# Reading an antibody interface on a mite fatty acid-binding protein, mutation by mutation

D99 is the residue to look at first. It sits on an exposed loop of the target, the fatty acid-binding protein of the mite *Lepidoglyphus destructor*, and in the starting model four VH residues reach it: R33, R52, Q53 and S54. Next to it on the same loop are Y97 and E101, and E69 is on another loop nearby. VL covers a different kind of surface, strands lined with V83, V85, V93 and V105, with K81, K86 and K103 also on strands. So one side of the site is polar and largely acidic, and the other is mostly greasy.

Everything below, structures and outcomes alike, comes from computation; no binding has been measured. Numbering runs sequentially along each chain, so it won't match the usual antibody schemes.

Target: MANIAGQYKLDKSENFDQFLDKLGVGFLVKTAAKTVKPTLEVAVDGDTYIFRSLSTFKNTEIKFKLGEEFEEDRADGKRVKTVIVKDGDNKFVQTQYGDKEVKVVREFKGDEVEVTASVDGVTSVRPYKRA

Starting design: VH: QVQLQESGPGLVAPSQSLSITCTVSGFSLTDYRVNWVRQPPGKGLEWLGMIRQSGSPAYNSALKSRLSISKDNSKSQVFLKMNSLHTDDTARYYCARQRRGVFDYWGQGTTVTVSS VL: DIVLTQSPASLSASVGETVTITCRASGNLYILLAWYQQKQGKSPQLLVYYAKKLADGVPSRFSGSGSGTQYSLKINSLQPDDFGSYYCQHDSEKSTFGGGTKLEIK

"The parent" means the best design so far, which at first is the starting design.

## CDR-L2 over the valine strands

The first mutant carries VL Y50→L, in CDR-L2, and is a poorer predicted binder than the parent. Y50 packs against the target's V83 and V85 and hydrogen-bonds to Y97. L50 only grazes the two valines, and nearby VL Y30 and L32 lose their packing on K91 and V93. A likely reason is that leucine is smaller and has no hydroxyl to offer Y97. The parent stays.

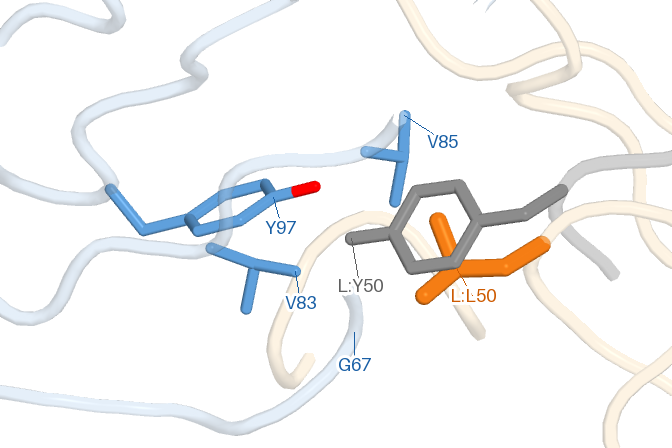
VL Y50→L in close-up, with the old side chain in gray, the new one in orange and target residues G67, V83, V85 and Y97 in blue. Only one of the repeated predictions is pictured each time, with dashes for its possible hydrogen bonds; the description keeps to bonds found in a majority of the models.

## The heavy chain around E69, Y97 and D99

Next come two neighbouring CDR-H3 mutations together, VH R100→V and G101→I, and the pair is predicted to impair binding severely. In the parent, R100 forms a salt bridge with E69, packs on Y97 and makes a backbone hydrogen bond to it, while G101 sits lightly against Y97. The model finds no placement of the mutant it can trust, so there are no new contacts to read. Valine cannot replace arginine's charge, but this pair alone can't say which mutation does the harm.

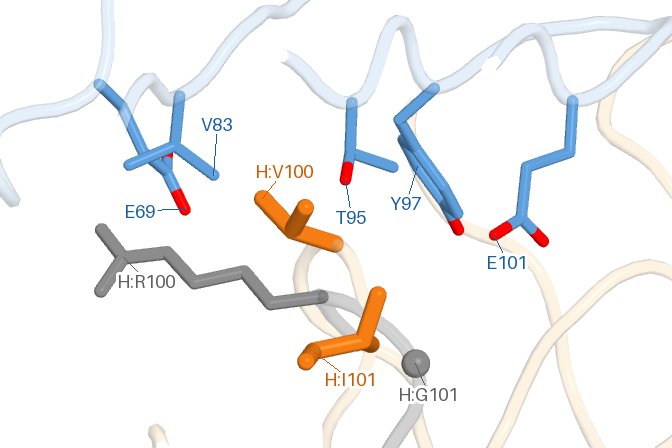
VH R100→V and G101→I in close-up, with target residues E69, V83, T95, Y97 and E101.

VH R33→G in CDR-H1 and S54→T in CDR-H2 also arrive as a pair, and this mutant is a poorer predicted binder. R33's side chain hydrogen-bonds to the backbone of D99, and S54 bonds to D99 through both backbone and side chain. Neither replacement holds a steady contact. Q53 and R100 lose contacts too, and the new ones, such as a backbone hydrogen bond from VH D31 to K81, don't make up for it. Glycine has no side chain to reach D99, which may be part of the problem; threonine keeps serine's hydroxyl, so its share is unclear.

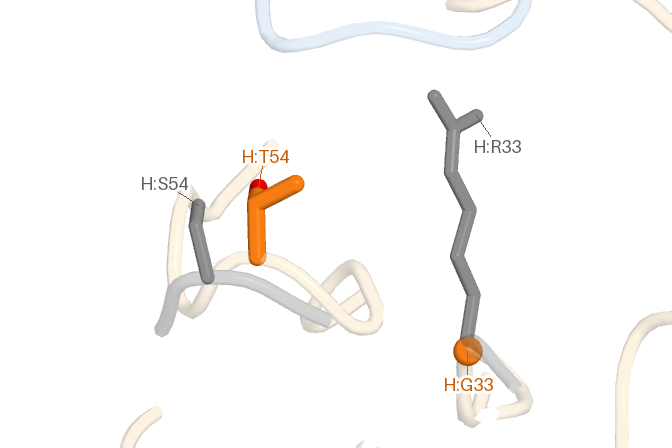
VH R33→G and S54→T, with the old binder laid onto the new pose; no target residue is close enough to be drawn.

With VH R100→Y alone, binding is again predicted to be impaired, though not drastically. On paper Y100 looks busy: it hydrogen-bonds to E69, packs on E69, V83 and Y97, and keeps the backbone bond to Y97. VH R33 even gains a salt bridge with E101. What goes missing is the positive charge opposite E69, and that is the plausible cost. The parent is unchanged.

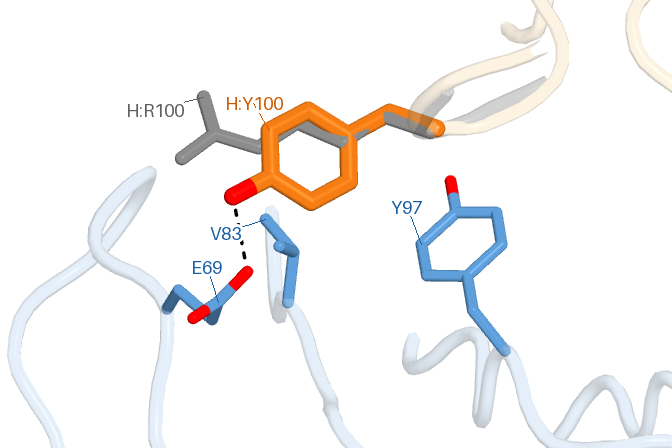
VH R100→Y in close-up, with target residues E69, V83 and Y97.

VH R33→F is then combined with VL I31→P in CDR-L1, and the result is a far poorer predicted binder. The parent's R33 bonds to the backbone of D99, while VL I31 packs on V85 and D87. No reliable pose comes out for the mutant. Phenylalanine gives up arginine's charge and hydrogen bonding, and proline stiffens the backbone; either could hurt, and the pair doesn't separate them.

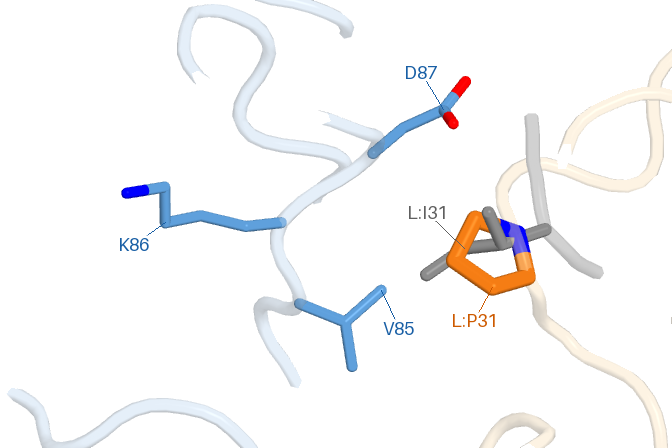
VL I31→P in close-up, with target residues V85, K86 and D87.

VH G101→I now appears by itself, and it too is predicted to impair binding severely. G101 has only slight contact with Y97 in the parent, and the mutant's pose can't be trusted. The likely trouble is bulk, since isoleucine puts a branched side chain where there was none. This mutation alone is enough for a large predicted loss, though what R100→V adds in the earlier pair remains open.

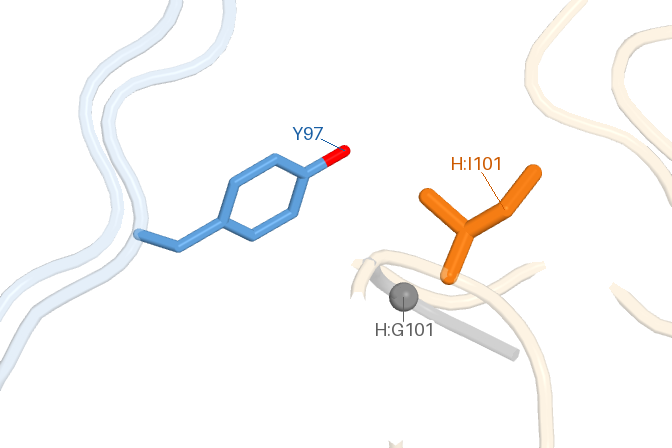
VH G101→I in close-up, with target residue Y97.

VH R100→K is predicted to improve binding, and it becomes the new parent. K100 gives up the salt bridge with E69 and both contacts with Y97; its side chain instead hydrogen-bonds to the backbone of G67 and packs on V83. VH R33 gains a salt bridge with E101, while VL E93 now lies near D120, another acid. Lysine keeps a positive charge in this acidic neighbourhood, which may be why it is accepted. Why it should beat arginine is not obvious from the contacts.

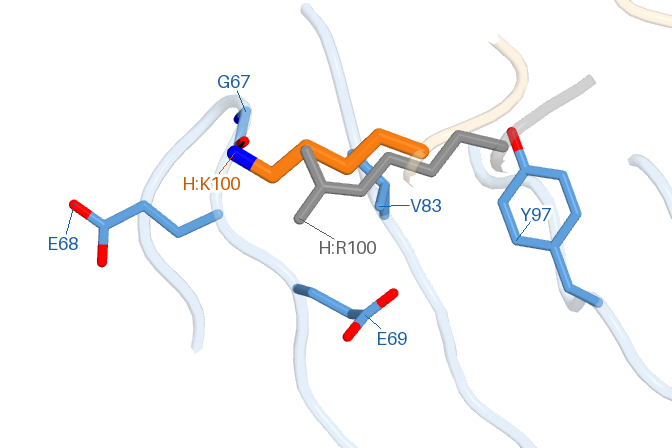
VH R100→K in close-up, with target residues G67, E68, E69, V83 and Y97.

## CDR-L1 on the strands, with CDR-H2 and CDR-H3

On this parent, VL I31→N makes a far poorer predicted binder. I31 packs on V85 and D87. N31 keeps the D87 contact and gains a side-chain hydrogen bond to the backbone of K86, but no longer packs on V85. The new bond evidently doesn't pay for the change; perhaps a polar amide is simply a poor substitute for a greasy side chain here.

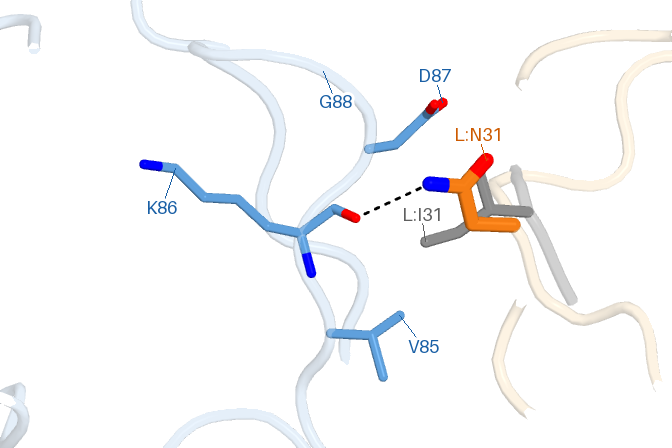
VL I31→N in close-up, with target residues V85, K86, D87 and G88.

Two VH mutations follow, R52→Y in CDR-H2 and K100→W in CDR-H3, and together they are predicted to impair binding severely. R52 packs on D99 and hydrogen-bonds to its backbone, and K100 holds G67 and V83. The mutant's placement is too uncertain to interpret. Both changes remove a positive charge from beside acidic residues, a reasonable suspect, but the blame can't be divided.

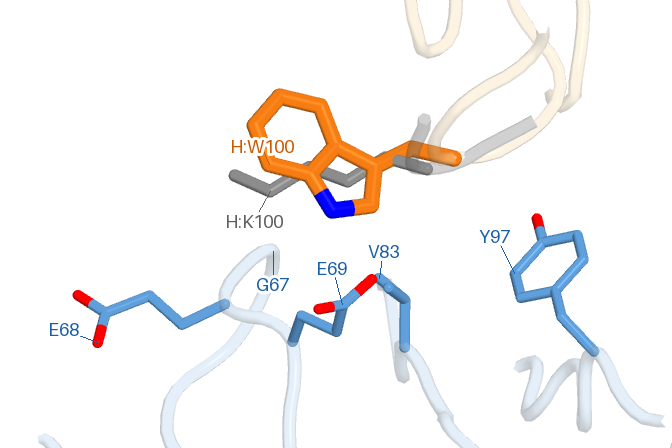
VH K100→W in close-up, with target residues G67, E68, E69, V83 and Y97.

VH S56→Y in CDR-H2 and VL L32→D in CDR-L1 also make a far poorer predicted binder as a pair. S56 is only lightly in touch with D99, whereas L32 packs on V93. Again there is no dependable pose. Aspartate would set a charge against a valine, which is unfavourable chemistry, yet the bulkier Y56 could matter as well.

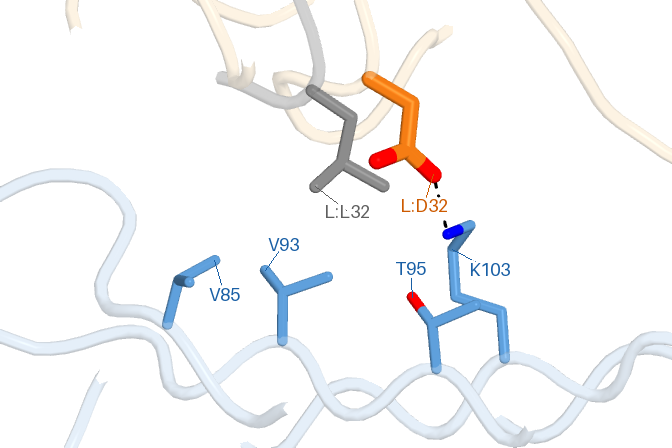
VL L32→D in close-up, with target residues V85, V93, T95 and K103.

## CDR-L3 beside E101

VL E93→Q is a better predicted binder than the parent and replaces it. E93 packs on E101 while sitting close to D120, so a negative side chain faces two negative ones. Q93 still packs on E101, and its side chain now hydrogen-bonds to that residue's backbone. Relief of charge repulsion is the natural explanation, since glutamine is nearly the same size but neutral.

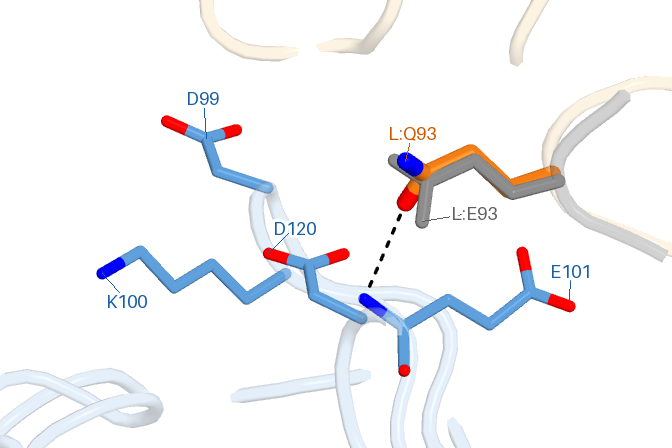
VL E93→Q in close-up, with target residues D99, K100, E101 and D120.

## The light-chain tyrosines, Y50 and Y30

VL Y50→L returns on the updated parent, where it is predicted to impair binding severely, a larger drop than before. Here Y50 packs on V83 and V85 but no longer bonds to Y97. The model can't place L50 with confidence. Losing the broad aromatic ring is a likely cost; the contacts don't show why the penalty grows.

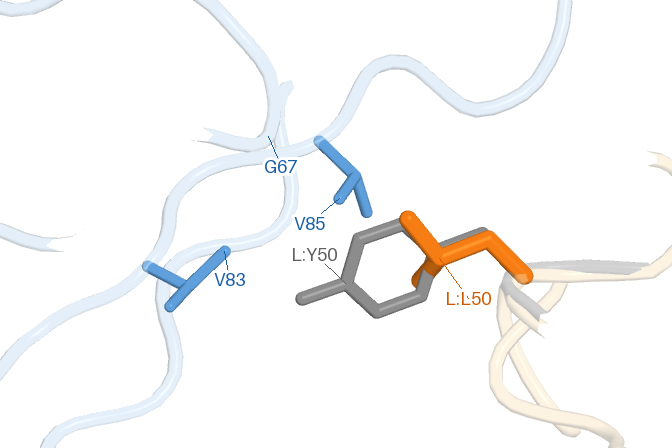
VL Y50→L on the updated parent, with target residues G67, V83 and V85.

VH K100→G is paired with VL Y30→R in CDR-L1, and this mutant is a far poorer predicted binder. K100 bonds to the backbone of G67 and packs on V83; Y30 packs on V93, K103 and V105. Nothing trustworthy can be read from the new pose. Glycine removes the lysine side chain altogether, and arginine brings a positive charge towards K103, so both are suspects and neither is proven.

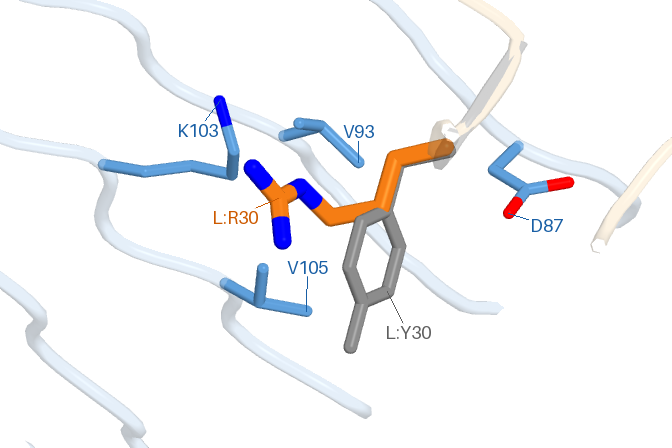
VL Y30→R, with the variant laid onto the earlier design's pose and target residues D87, V93, K103 and V105.

VL Y50→S is likewise predicted to impair binding by a wide margin. S50 loses V83 and just brushes V85, while VH K100 picks up a backbone hydrogen bond to Y97 that doesn't rescue the design. Serine is probably too small to cover the valines as tyrosine does.

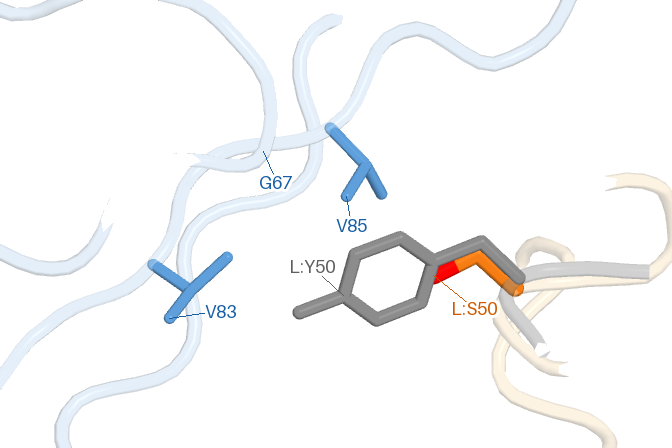
VL Y50→S in close-up, with target residues G67, V83 and V85.

## CDR-L1, CDR-L2 and the edge of CDR-H2

VH P57→A in CDR-H2 joins VL I31→V in CDR-L1, and the pair is predicted to improve binding, so both mutations carry forward. Position 57 has no steady target contact before or after. V31 keeps packing on D87 but gives up V85. Elsewhere, VH D31 gains a backbone hydrogen bond to K81 and VH S56 a hydrogen bond to D99, while R52 loses its bond to the D99 backbone. Valine at least stays greasy, like isoleucine, but the contacts don't reveal which mutation helps.

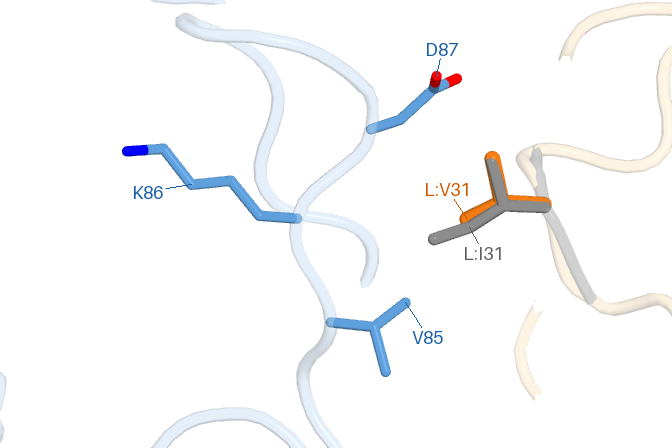
VL I31→V in close-up, with target residues V85, K86 and D87.

VL L32→M and Y50→H, tried together, leave predicted binding about level, and the parent stays. L32 makes only light contact with V85, V93 and T95, while M32 packs on V85. H50 trades V83 for G67 and keeps V85. VH R33 loses its salt bridge with E101 and K100 its bond to the G67 backbone, but K100 gains a backbone hydrogen bond to E69 and VL V31 packs on V85 again. Histidine is still aromatic, which may help it stand in for tyrosine.

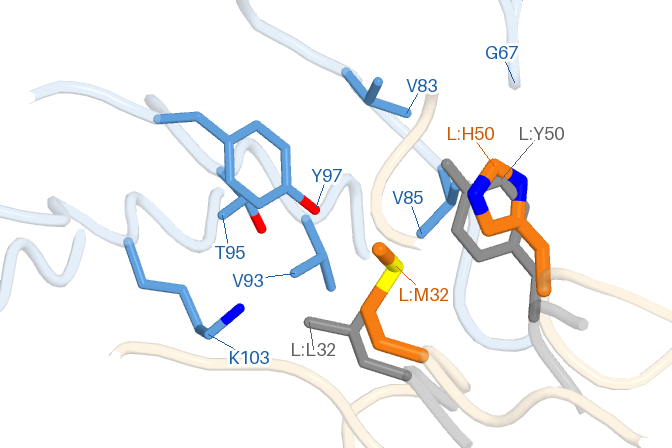
VL L32→M and Y50→H in close-up, with target residues G67, V83, V85, V93, T95, Y97 and K103.

The best design overall is therefore the starting antibody with VH R100→K and P57→A, and VL E93→Q and I31→V. It is a far better predicted binder than the start, with a confidently modelled interface.

Final design: VH: QVQLQESGPGLVAPSQSLSITCTVSGFSLTDYRVNWVRQPPGKGLEWLGMIRQSGSAAYNSALKSRLSISKDNSKSQVFLKMNSLHTDDTARYYCARQRKGVFDYWGQGTTVTVSS VL: DIVLTQSPASLSASVGETVTITCRASGNLYVLLAWYQQKQGKSPQLLVYYAKKLADGVPSRFSGSGSGTQYSLKINSLQPDDFGSYYCQHDSQKSTFGGGTKLEIK

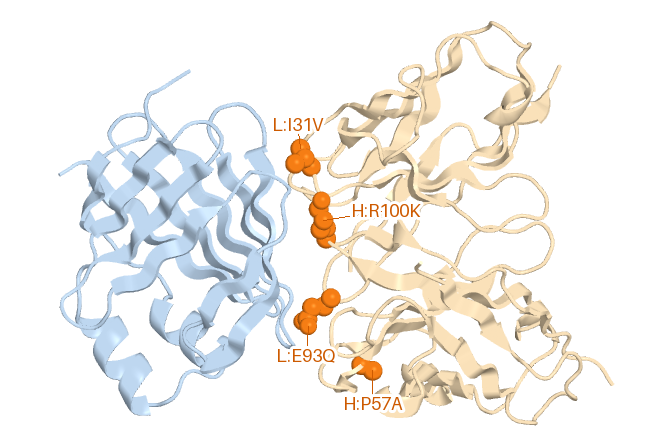
The whole final complex, with the target in pale blue, the binder in pale orange, and the side chains that differ from the start as orange spheres.

## What this target wants from a binder

The predictions favor a positively charged, polar VH facing the acidic loops. At VH 100, lysine does best, arginine next, and tyrosine alone is poorer; valine, tryptophan and glycine fail only in company, so their own cost is uncertain. R33 reaches Y97, G98 and E101 in the final model, while R52 and S54 meet D99. Keeping all three is sensible, though each was changed only alongside another residue. G101 should stay small, as isoleucine alone is heavily penalized.

On VL, the valine strands favor greasy and aromatic side chains. Tyrosine is the safe choice at 50, where leucine and serine both lose and histidine is tolerated alongside L32→M. Position 31 favors a branched aliphatic residue over asparagine; proline there is doubtful, having been tested only in a pair. Y30 and a nonpolar residue at 32 look worth keeping, on similarly paired evidence.

Finally, avoid negative charge near E101 and D120. Neutral glutamine at VL 93 is favored over glutamate, and D91, still close to E101 and never varied here, is a reasonable next position to test.